User: My target is a TfoX N-terminal domain-containing protein: MPYNEELDARAFSIVSKWANISRKKMFGGVCYLMNGNMLGGVYKDYLIVRLGEIRQEKALKEPFIRPFDITGKPMKGWVMVESKGCEDKQLRKWLEDARVFVATLPEKK

My starting minibinder is: QEIDLENVGNDEESVRRAMIYLIQRRGMTFRQALDRLEEVMKKRGEADEFRVQVNNAEAVAEFKRIEAARAAAQ

Predicted structure:
Amino acid sequence: MPYNEELDARAFSIVSKWANISRKKMFGGVCYLMNGNMLGGVYKDYLIVRLGEIRQEKALKEPFIRPFDITGKPMKGWVMVESKGCEDKQLRKWLEDARVFVATLPEKK
Amino acid sequence: QEIDLENVGNDEESVRRAMIYLIQRRGMTFRQALDRLEEVMKKRGEADEFRVQVNNAEAVAEFKRIEAARAAAQ
Repeated sequence: MPYNEELDARAFSIVSKWANISRKKMFGGVCYLMNGNMLGGVYKDYLIVRLGEIRQEKALKEPFIRPFDITGKPMKGWVMVESKGCEDKQLRKWLEDARVFVATLPEKK
Repeated sequence: QEIDLENVGNDEESVRRAMIYLIQRRGMTFRQALDRLEEVMKKRGEADEFRVQVNNAEAVAEFKRIEAARAAAQ
């Protein structure tokens, strides 16, 4: 399966209630944007989230969190969350943390 | 066929078309083509969106297949 559609449905049900959210297909997954800035998405069985460097550093110490470096070039400010780390409470937490960071970015359109 | 690289969309289908063009018509490796498109996206403030999209094994596998298809057609 190219990506976890059940995780996507749960994640989007959370973020779609926020203002100025869009969802786009990407290679091997989907992504969510707020005010034109990517906040996260789903790739395979992982949630990917944009936390910023400070929260990324803390998150990488938690269980089920992996660097987002599929191609060997880790992306600063991003992590992957294994599906075990995406139970409803934790899924909402990660998405809310991403929302907080992305809200600090200039709007794109 | 020619494409206007400065106006390439950052959606999956547009990126796929641009990669086919750059690899098959312009003779780039898939990494050269990715670098070229990232530069285009950077000028529009969309480099992060592009990098997230292509930072995965599925994207790399598809671009390698496009590259291999060029070799078979030569």

How does it sit?

Expert: Every structure and binding effect here is computed, not measured. The binder's third helix sets Val52 against target Met26, Met38, Phe68, Met75 and Trp78, while binder Asp48 and Glu49 form salt bridges with target Arg50 and Lys108. The first and fourth helices flank target Phe27.

User: Binder Glu49 also touches target Met38, and loop residue Asn55 hydrogen-bonds to target Thr71. Is E49M+N55Q a help, a hindrance or neither?

Expert: Neither, by prediction. The mutant has no reliable pose to explain why, and the starting design stays.

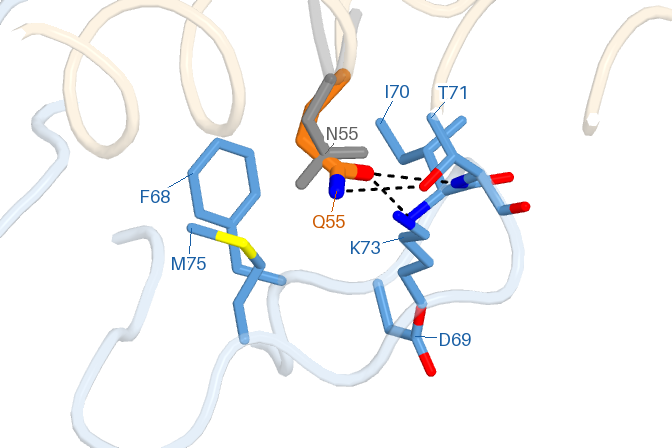
N55Q is shown near target Phe68, Ile70 and Thr71, with the old side chain gray, the new one orange and target residues blue. Here and below, any dashes link polar atoms that lie close in one sampled model; the text follows the consensus of the predictions, so the two can differ.

User: Binder loop residue Asn56 touches target Phe27 and Tyr43, bonding to the former's backbone; fourth-helix Ala59 also touches that phenylalanine. Is N56P+A59N beneficial?

Expert: No, it is predicted to be detrimental. The pose is uncertain, though proline cannot donate a hydrogen bond and asparagine may suit the aromatic neighbor poorly.

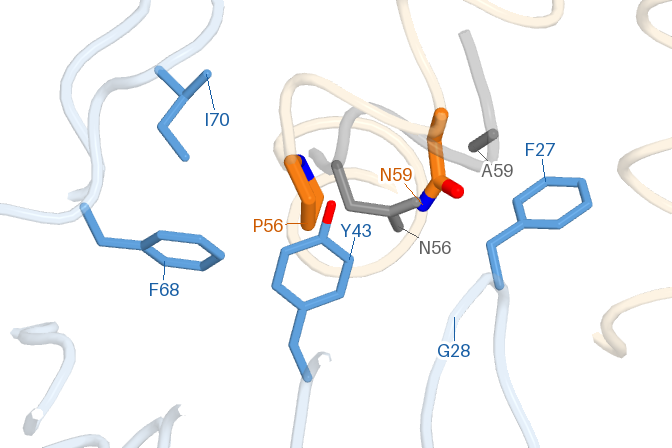
N56P and A59N appear with target Phe27, Gly28 and Tyr43.

User: First-helix Arg17 has no lasting target contact. Does R17K at least match the best design so far?

Expert: Yes, it matches in predicted binding, but is not kept. Lysine preserves the charge and likewise stays off the target, probably explaining the tie.

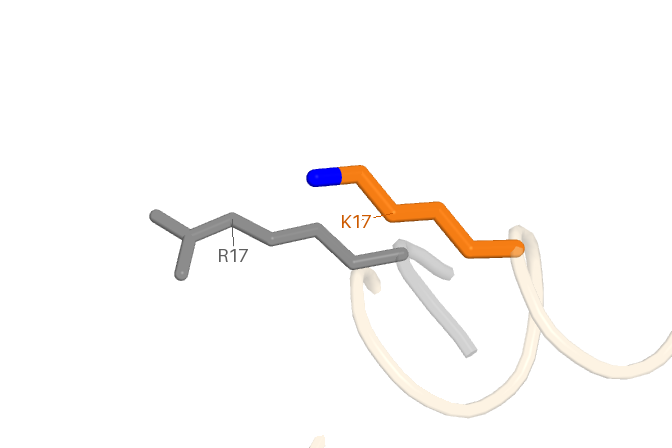
R17K is shown with no target residue close enough to draw.

User: Fourth-helix Glu62 grazes target Phe27. What is your verdict on E62V?

Expert: No real predicted effect, so it is set aside. Valine rests against that ring, but binder Asn55 loses its hydrogen bonds to target Thr71, possibly offsetting the gain.

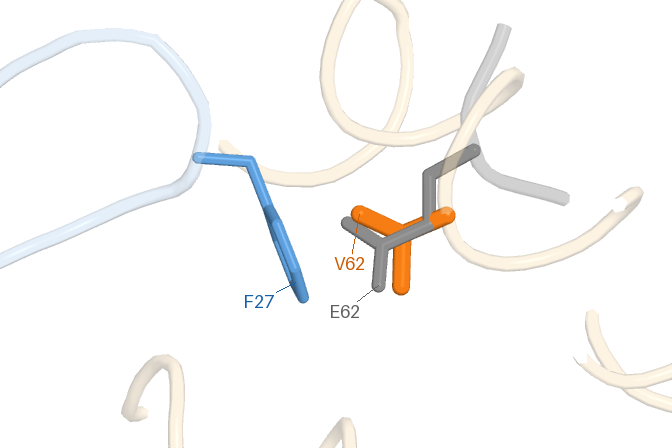
E62V appears beside target Phe27.

User: Third-helix Glu46 brushes target Lys108. Can E46Q be regarded as beneficial?

Expert: No, it is computed to be inconsequential. No dependable pose emerges, but so marginal a contact plausibly matters little.

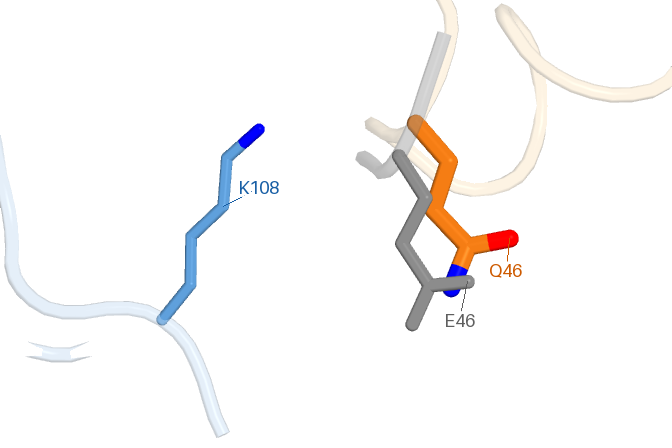
E46Q appears beside target Lys108.

User: Does E46Q+V52F, also changing the binder valine in the target's hydrophobic patch, hold up against the starting design?

Expert: Yes, it surpasses it in predicted binding, and both substitutions carry forward. Binder Phe52 newly reaches target Val30, Cys31, Gly41 and Ile48, and the second helix engages target Thr71 and Lys73. Binder Gln46 makes no stable contact and is neutral alone, so the ring probably supplies the gain, perhaps by filling the patch better in this particular design.

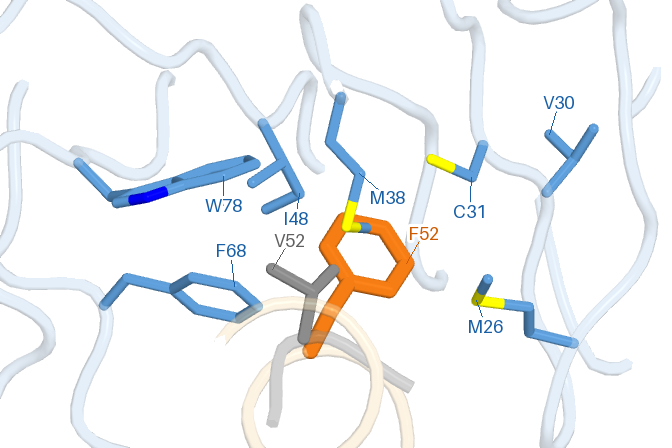
V52F appears among target Met26, Cys31, Met38, Phe68 and Trp78.

User: In the binder's loops, Met28 has no steady partner, while Asn56 contacts target Tyr43 and the Phe27 backbone. Does M28Y+N56D help, hinder or neither?

Expert: It is a predicted help, and both are kept. In a shifted pose, binder Asp56 hydrogen-bonds to target Tyr43 and pairs with target Lys44, while binder Tyr28 stays unengaged. The new charge may suit that lysine, but neither substitution is isolated.

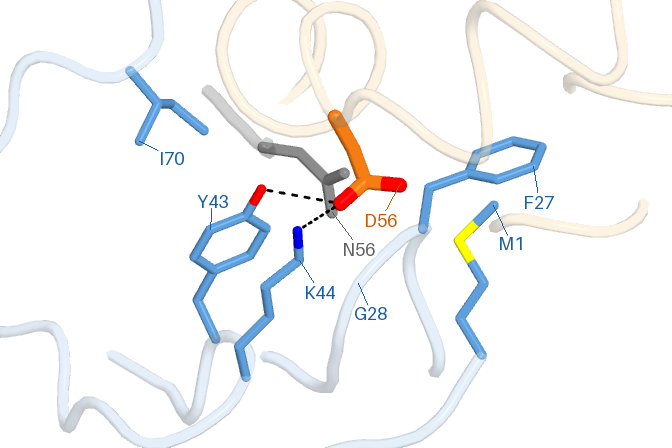
N56D appears with target Phe27, Tyr43 and Lys44.

User: Binder loop residue Asn10 skims target Met26, and fourth-helix Glu58 touches target Met1. Is N10L+E58S beneficial?

Expert: Yes, modelled binding improves, making this the best design so far. Binder Leu10 lies against target Met26, Ser58 lets go of the target, and binder Asp56 loses its salt bridge. Leucine plausibly suits methionine better than a polar amide does, though either substitution could be responsible.

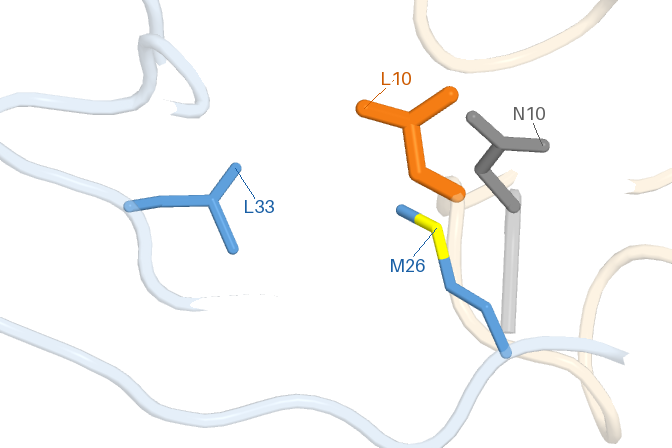
N10L appears with target Met26 and Leu33.

User: Binder loop residues Asp11 and Gly45 touch target Lys24 and, faintly, Lys108, respectively. Does D11W+G45Y clear the bar?

Expert: No, its predicted binding falls far short. The binder sits differently, with its Trp11 on target Lys24, Cys31 and Leu33, and its Tyr45 on target Met75 and Trp78. The added bulk may displace a better arrangement.

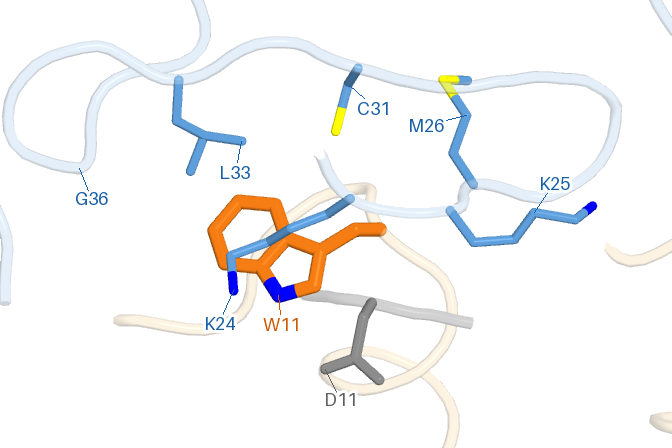
D11W appears with target Lys24, Cys31 and Leu33.

User: First-helix Arg16 leans on target Phe27, and third-helix Arg51 on target Thr71. What is your verdict on R16V+R51H?

Expert: A large predicted hindrance. Shorter side chains might lose those contacts, but there is no trustworthy pose to check.

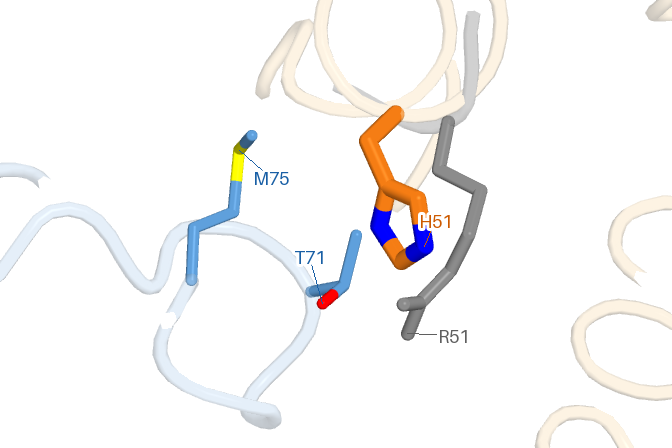
R51H appears with target Thr71 and Met75.

User: Binder Asp48 touches target Met75 and hydrogen-bonds to target Trp78, while binder Gly45 grazes target Lys108. Is G45Y+D48W beneficial?

Expert: No, it is expected to be very detrimental, and its pose is unresolved. Both mutants containing G45Y fare badly, so the loop may need glycine's small size or flexibility, though neither isolates it.

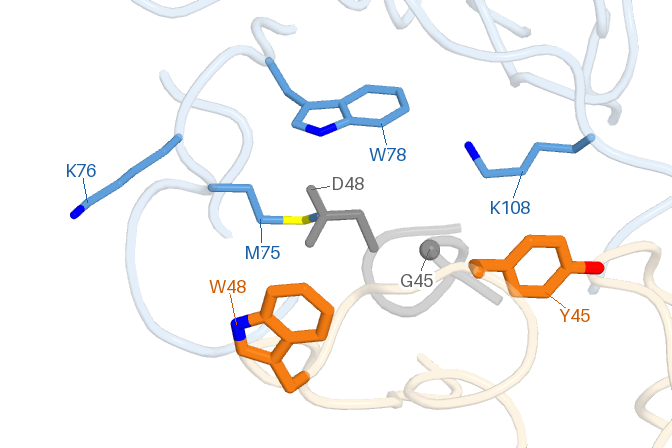
G45Y+D48W is laid onto the earlier design's pose, near target Met75, Trp78 and Lys108.

User: First-helix Glu12 contacts target Lys25, Met26 and Phe27, salt-bridging the lysine; binder Phe52 now touches target Met26, Met38, Phe68 and Met75. Is E12D+F52V at least as good?

Expert: Yes, it matches in prediction, without being adopted. Binder Asp12 loses that bridge, Val52 still occupies the target's patch, and binder Asp48 and Glu49 regain their starting salt bridges. Such compensation may make the large ring dispensable here.

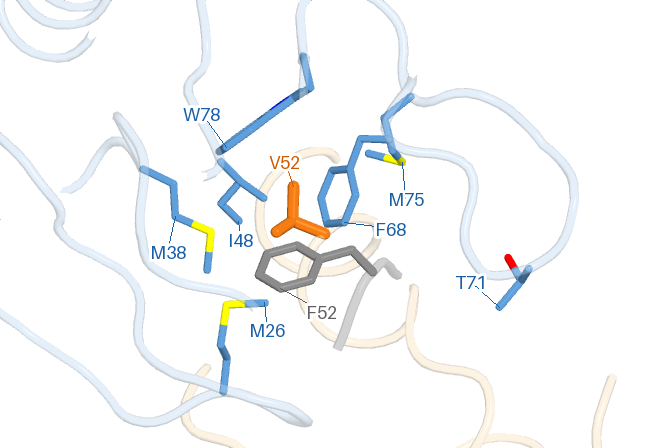
F52V appears among target Met26, Met38, Phe68 and Trp78.

User: Binder Arg51 rests on target Thr71. Is R51M alone a help, a hindrance or neither?

Expert: A large help to predicted binding, and it is kept. Methionine settles against target Met75, and the pose shifts: binder Asp35 and Glu38 pair with target Lys73, while binder Glu12 loses its bonds to target Lys25. A flexible, uncharged chain probably suits a spot between methionine and lysine better than positive arginine does.

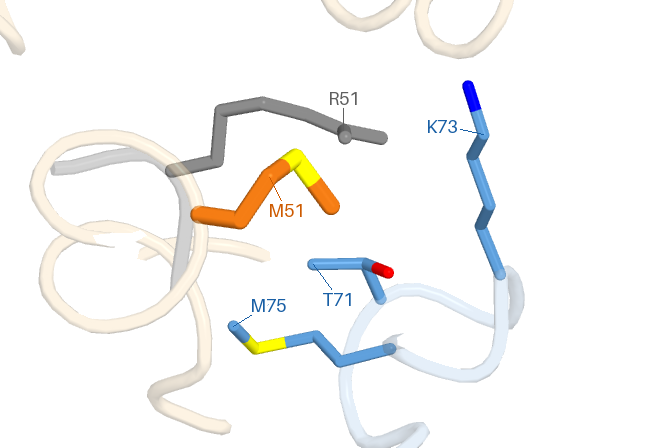
R51M appears with target Thr71, Lys73 and Met75.

User: Binder Glu12 now touches target Phe27, while binder Glu49 meets target Met38 and bridges to target Lys108. Is E12D+E49A beneficial?

Expert: No, it is computed to be detrimental. Binder Asp12 gains a hydrogen bond to the target's Phe27 backbone as binder Gln53 loses one, and Ala49 hardly reaches the target. Lost packing and charge pairing may contribute, but the substitutions are not separated.

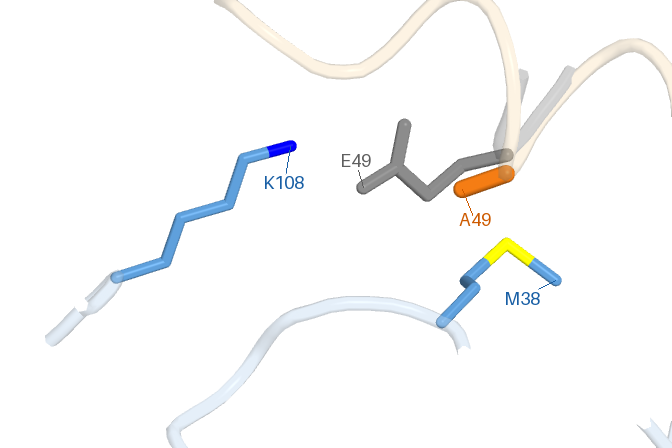
E49A appears with target Met38 and Lys108.

User: Binder Asp48 engages target Arg50, Met75 and Trp78; binder Asp56 touches target Phe27 and Tyr43. Does D48N+D56F measure up to the best design so far?

Expert: No, it falls far short in prediction. Binder Phe56 adds contacts with target Met26 and Gly29, while binder Asn48 keeps the hydrogen bond to target Trp78 but loses the salt bridge. The missing charge or a crowded loop could be responsible.

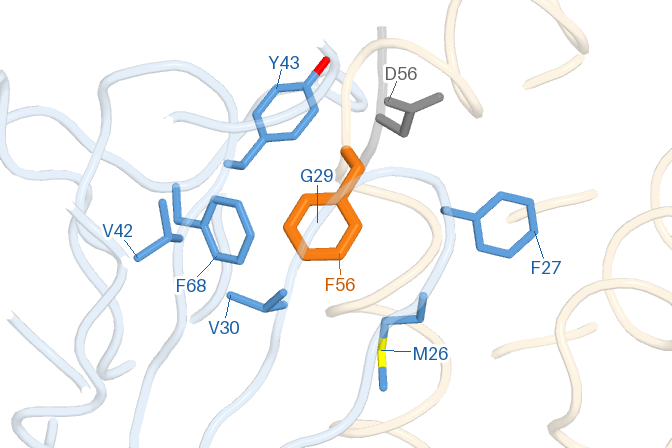
D56F appears with target Met26, Phe27, Gly29 and Tyr43.

User: Binder Met51 lies against target Met75, and binder Ala59 against target Phe27. What is your verdict on M51N+A59I?

Expert: A severe predicted hindrance. Both replacements keep those partners, but binder Arg16 leaves target Phe27 and binder Asp48 loses its bond to target Trp78. Asparagine may be too polar, or isoleucine too bulky.

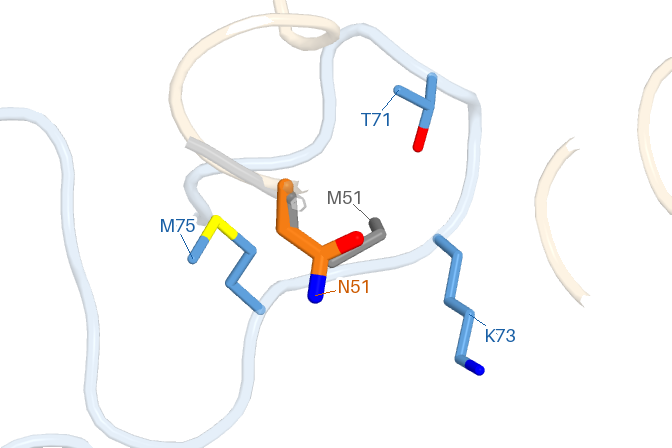
M51N appears with target Thr71, Lys73 and Met75.

User: Second-helix Phe30 touches target Thr71, and binder Glu49 holds target Met38 and Lys108. Can F30Y+E49L be called beneficial?

Expert: No, modelled binding is far worse. Binder Tyr30 disengages, while binder Leu49 touches target Met38, Met75 and Trp78 in a shifted pose. Losing the salt bridges to target Lys73 and Lys108 may outweigh that extra packing.

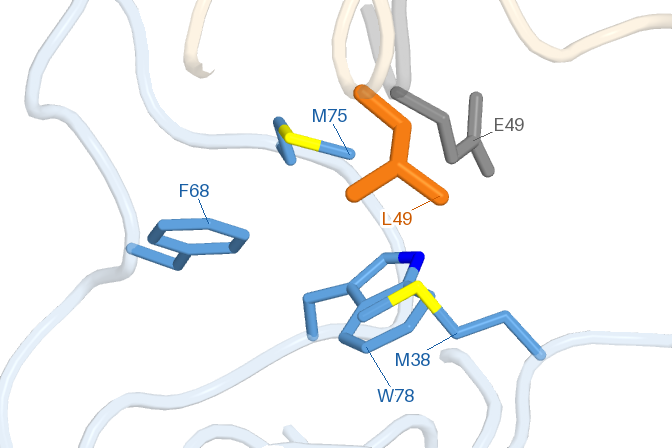
E49L is shown with the old binder laid onto the new pose, near target Met38, Met75 and Trp78.

User: Second-helix Glu38 pairs with target Lys73, and the backbone of fourth-helix Ala57 bonds to target Tyr43. Does E38F+A57G clear the bar?

Expert: No, it is predicted to fall far short. Without a credible pose the cause is unclear, though phenylalanine removes a charge and glycine may loosen the helix.

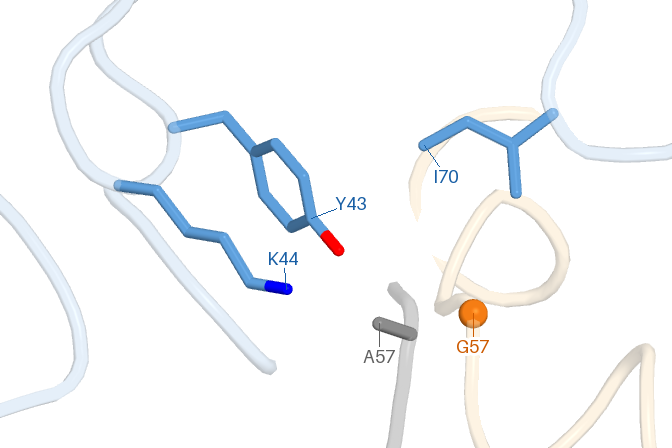
A57G appears with target Tyr43, Lys44 and Ile70.

User: Does M51W, replacing the binder methionine beside target Met75, help, hinder or neither?

Expert: It greatly hinders predicted binding. Tryptophan touches target Thr71, Lys73 and Met75, but binder Asp35 and Glu38 lose their bridges to that lysine. The rigid ring probably intrudes where methionine leaves room.

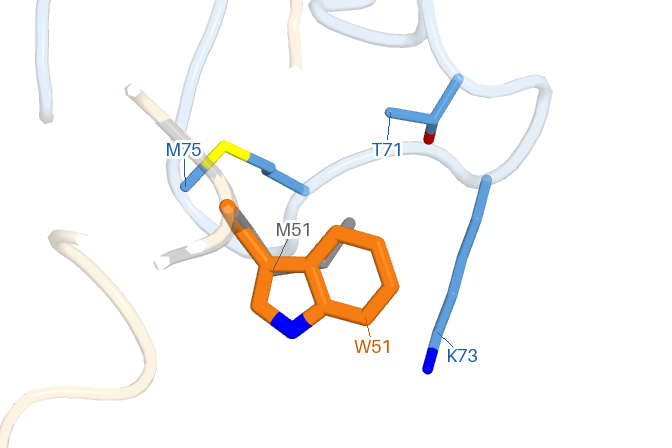
M51W appears with target Thr71, Lys73 and Met75.

User: Which design is best overall?

Expert: The one carrying N10L+M28Y+E46Q+R51M+V52F+N56D+E58S, predicted to bind far better than the start: QEIDLENVGLDEESVRRAMIYLIQRRGYTFRQALDRLEEVMKKRGQADEFMFQVNDASAVAEFKRIEAARAAAQ

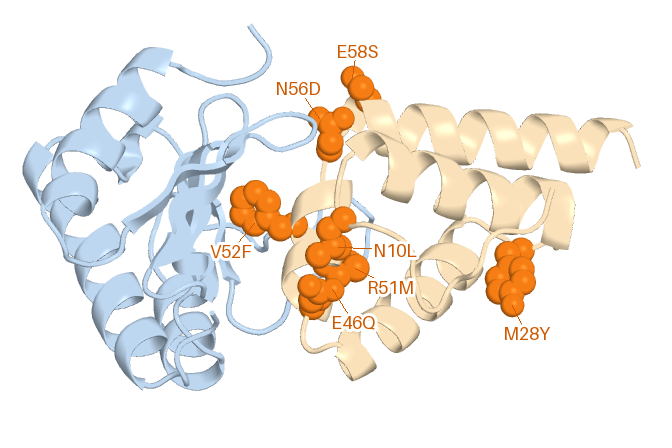
The whole final complex shows the target pale blue, the binder pale orange and side chains differing from the start as orange spheres.

User: What does this target want from a binder?

Expert: The predictions favor a hydrophobic center on the third helix. The clearest lesson is flexible methionine at binder position 51, against target Met75. Beside it, binder Phe52 fills the patch around target Met26, Met38, Phe68 and Trp78, though valine can serve in some settings.

Around that center they favor acidic side chains: binder Asp35 and Glu38 for target Lys73, Asp48 for target Arg50, and Glu49 for target Lys108. Binder Val15, Arg16, Gln53 and small Ala59 surround target Phe27, while binder Asp56 and the Ala57 backbone meet target Tyr43.

They disfavor arginine or tryptophan at binder position 51. Less certainly, since the evidence comes from paired substitutions, they disfavor bulk at 45, proline or phenylalanine at 56, and trading the surrounding salt bridges for more hydrophobic contact.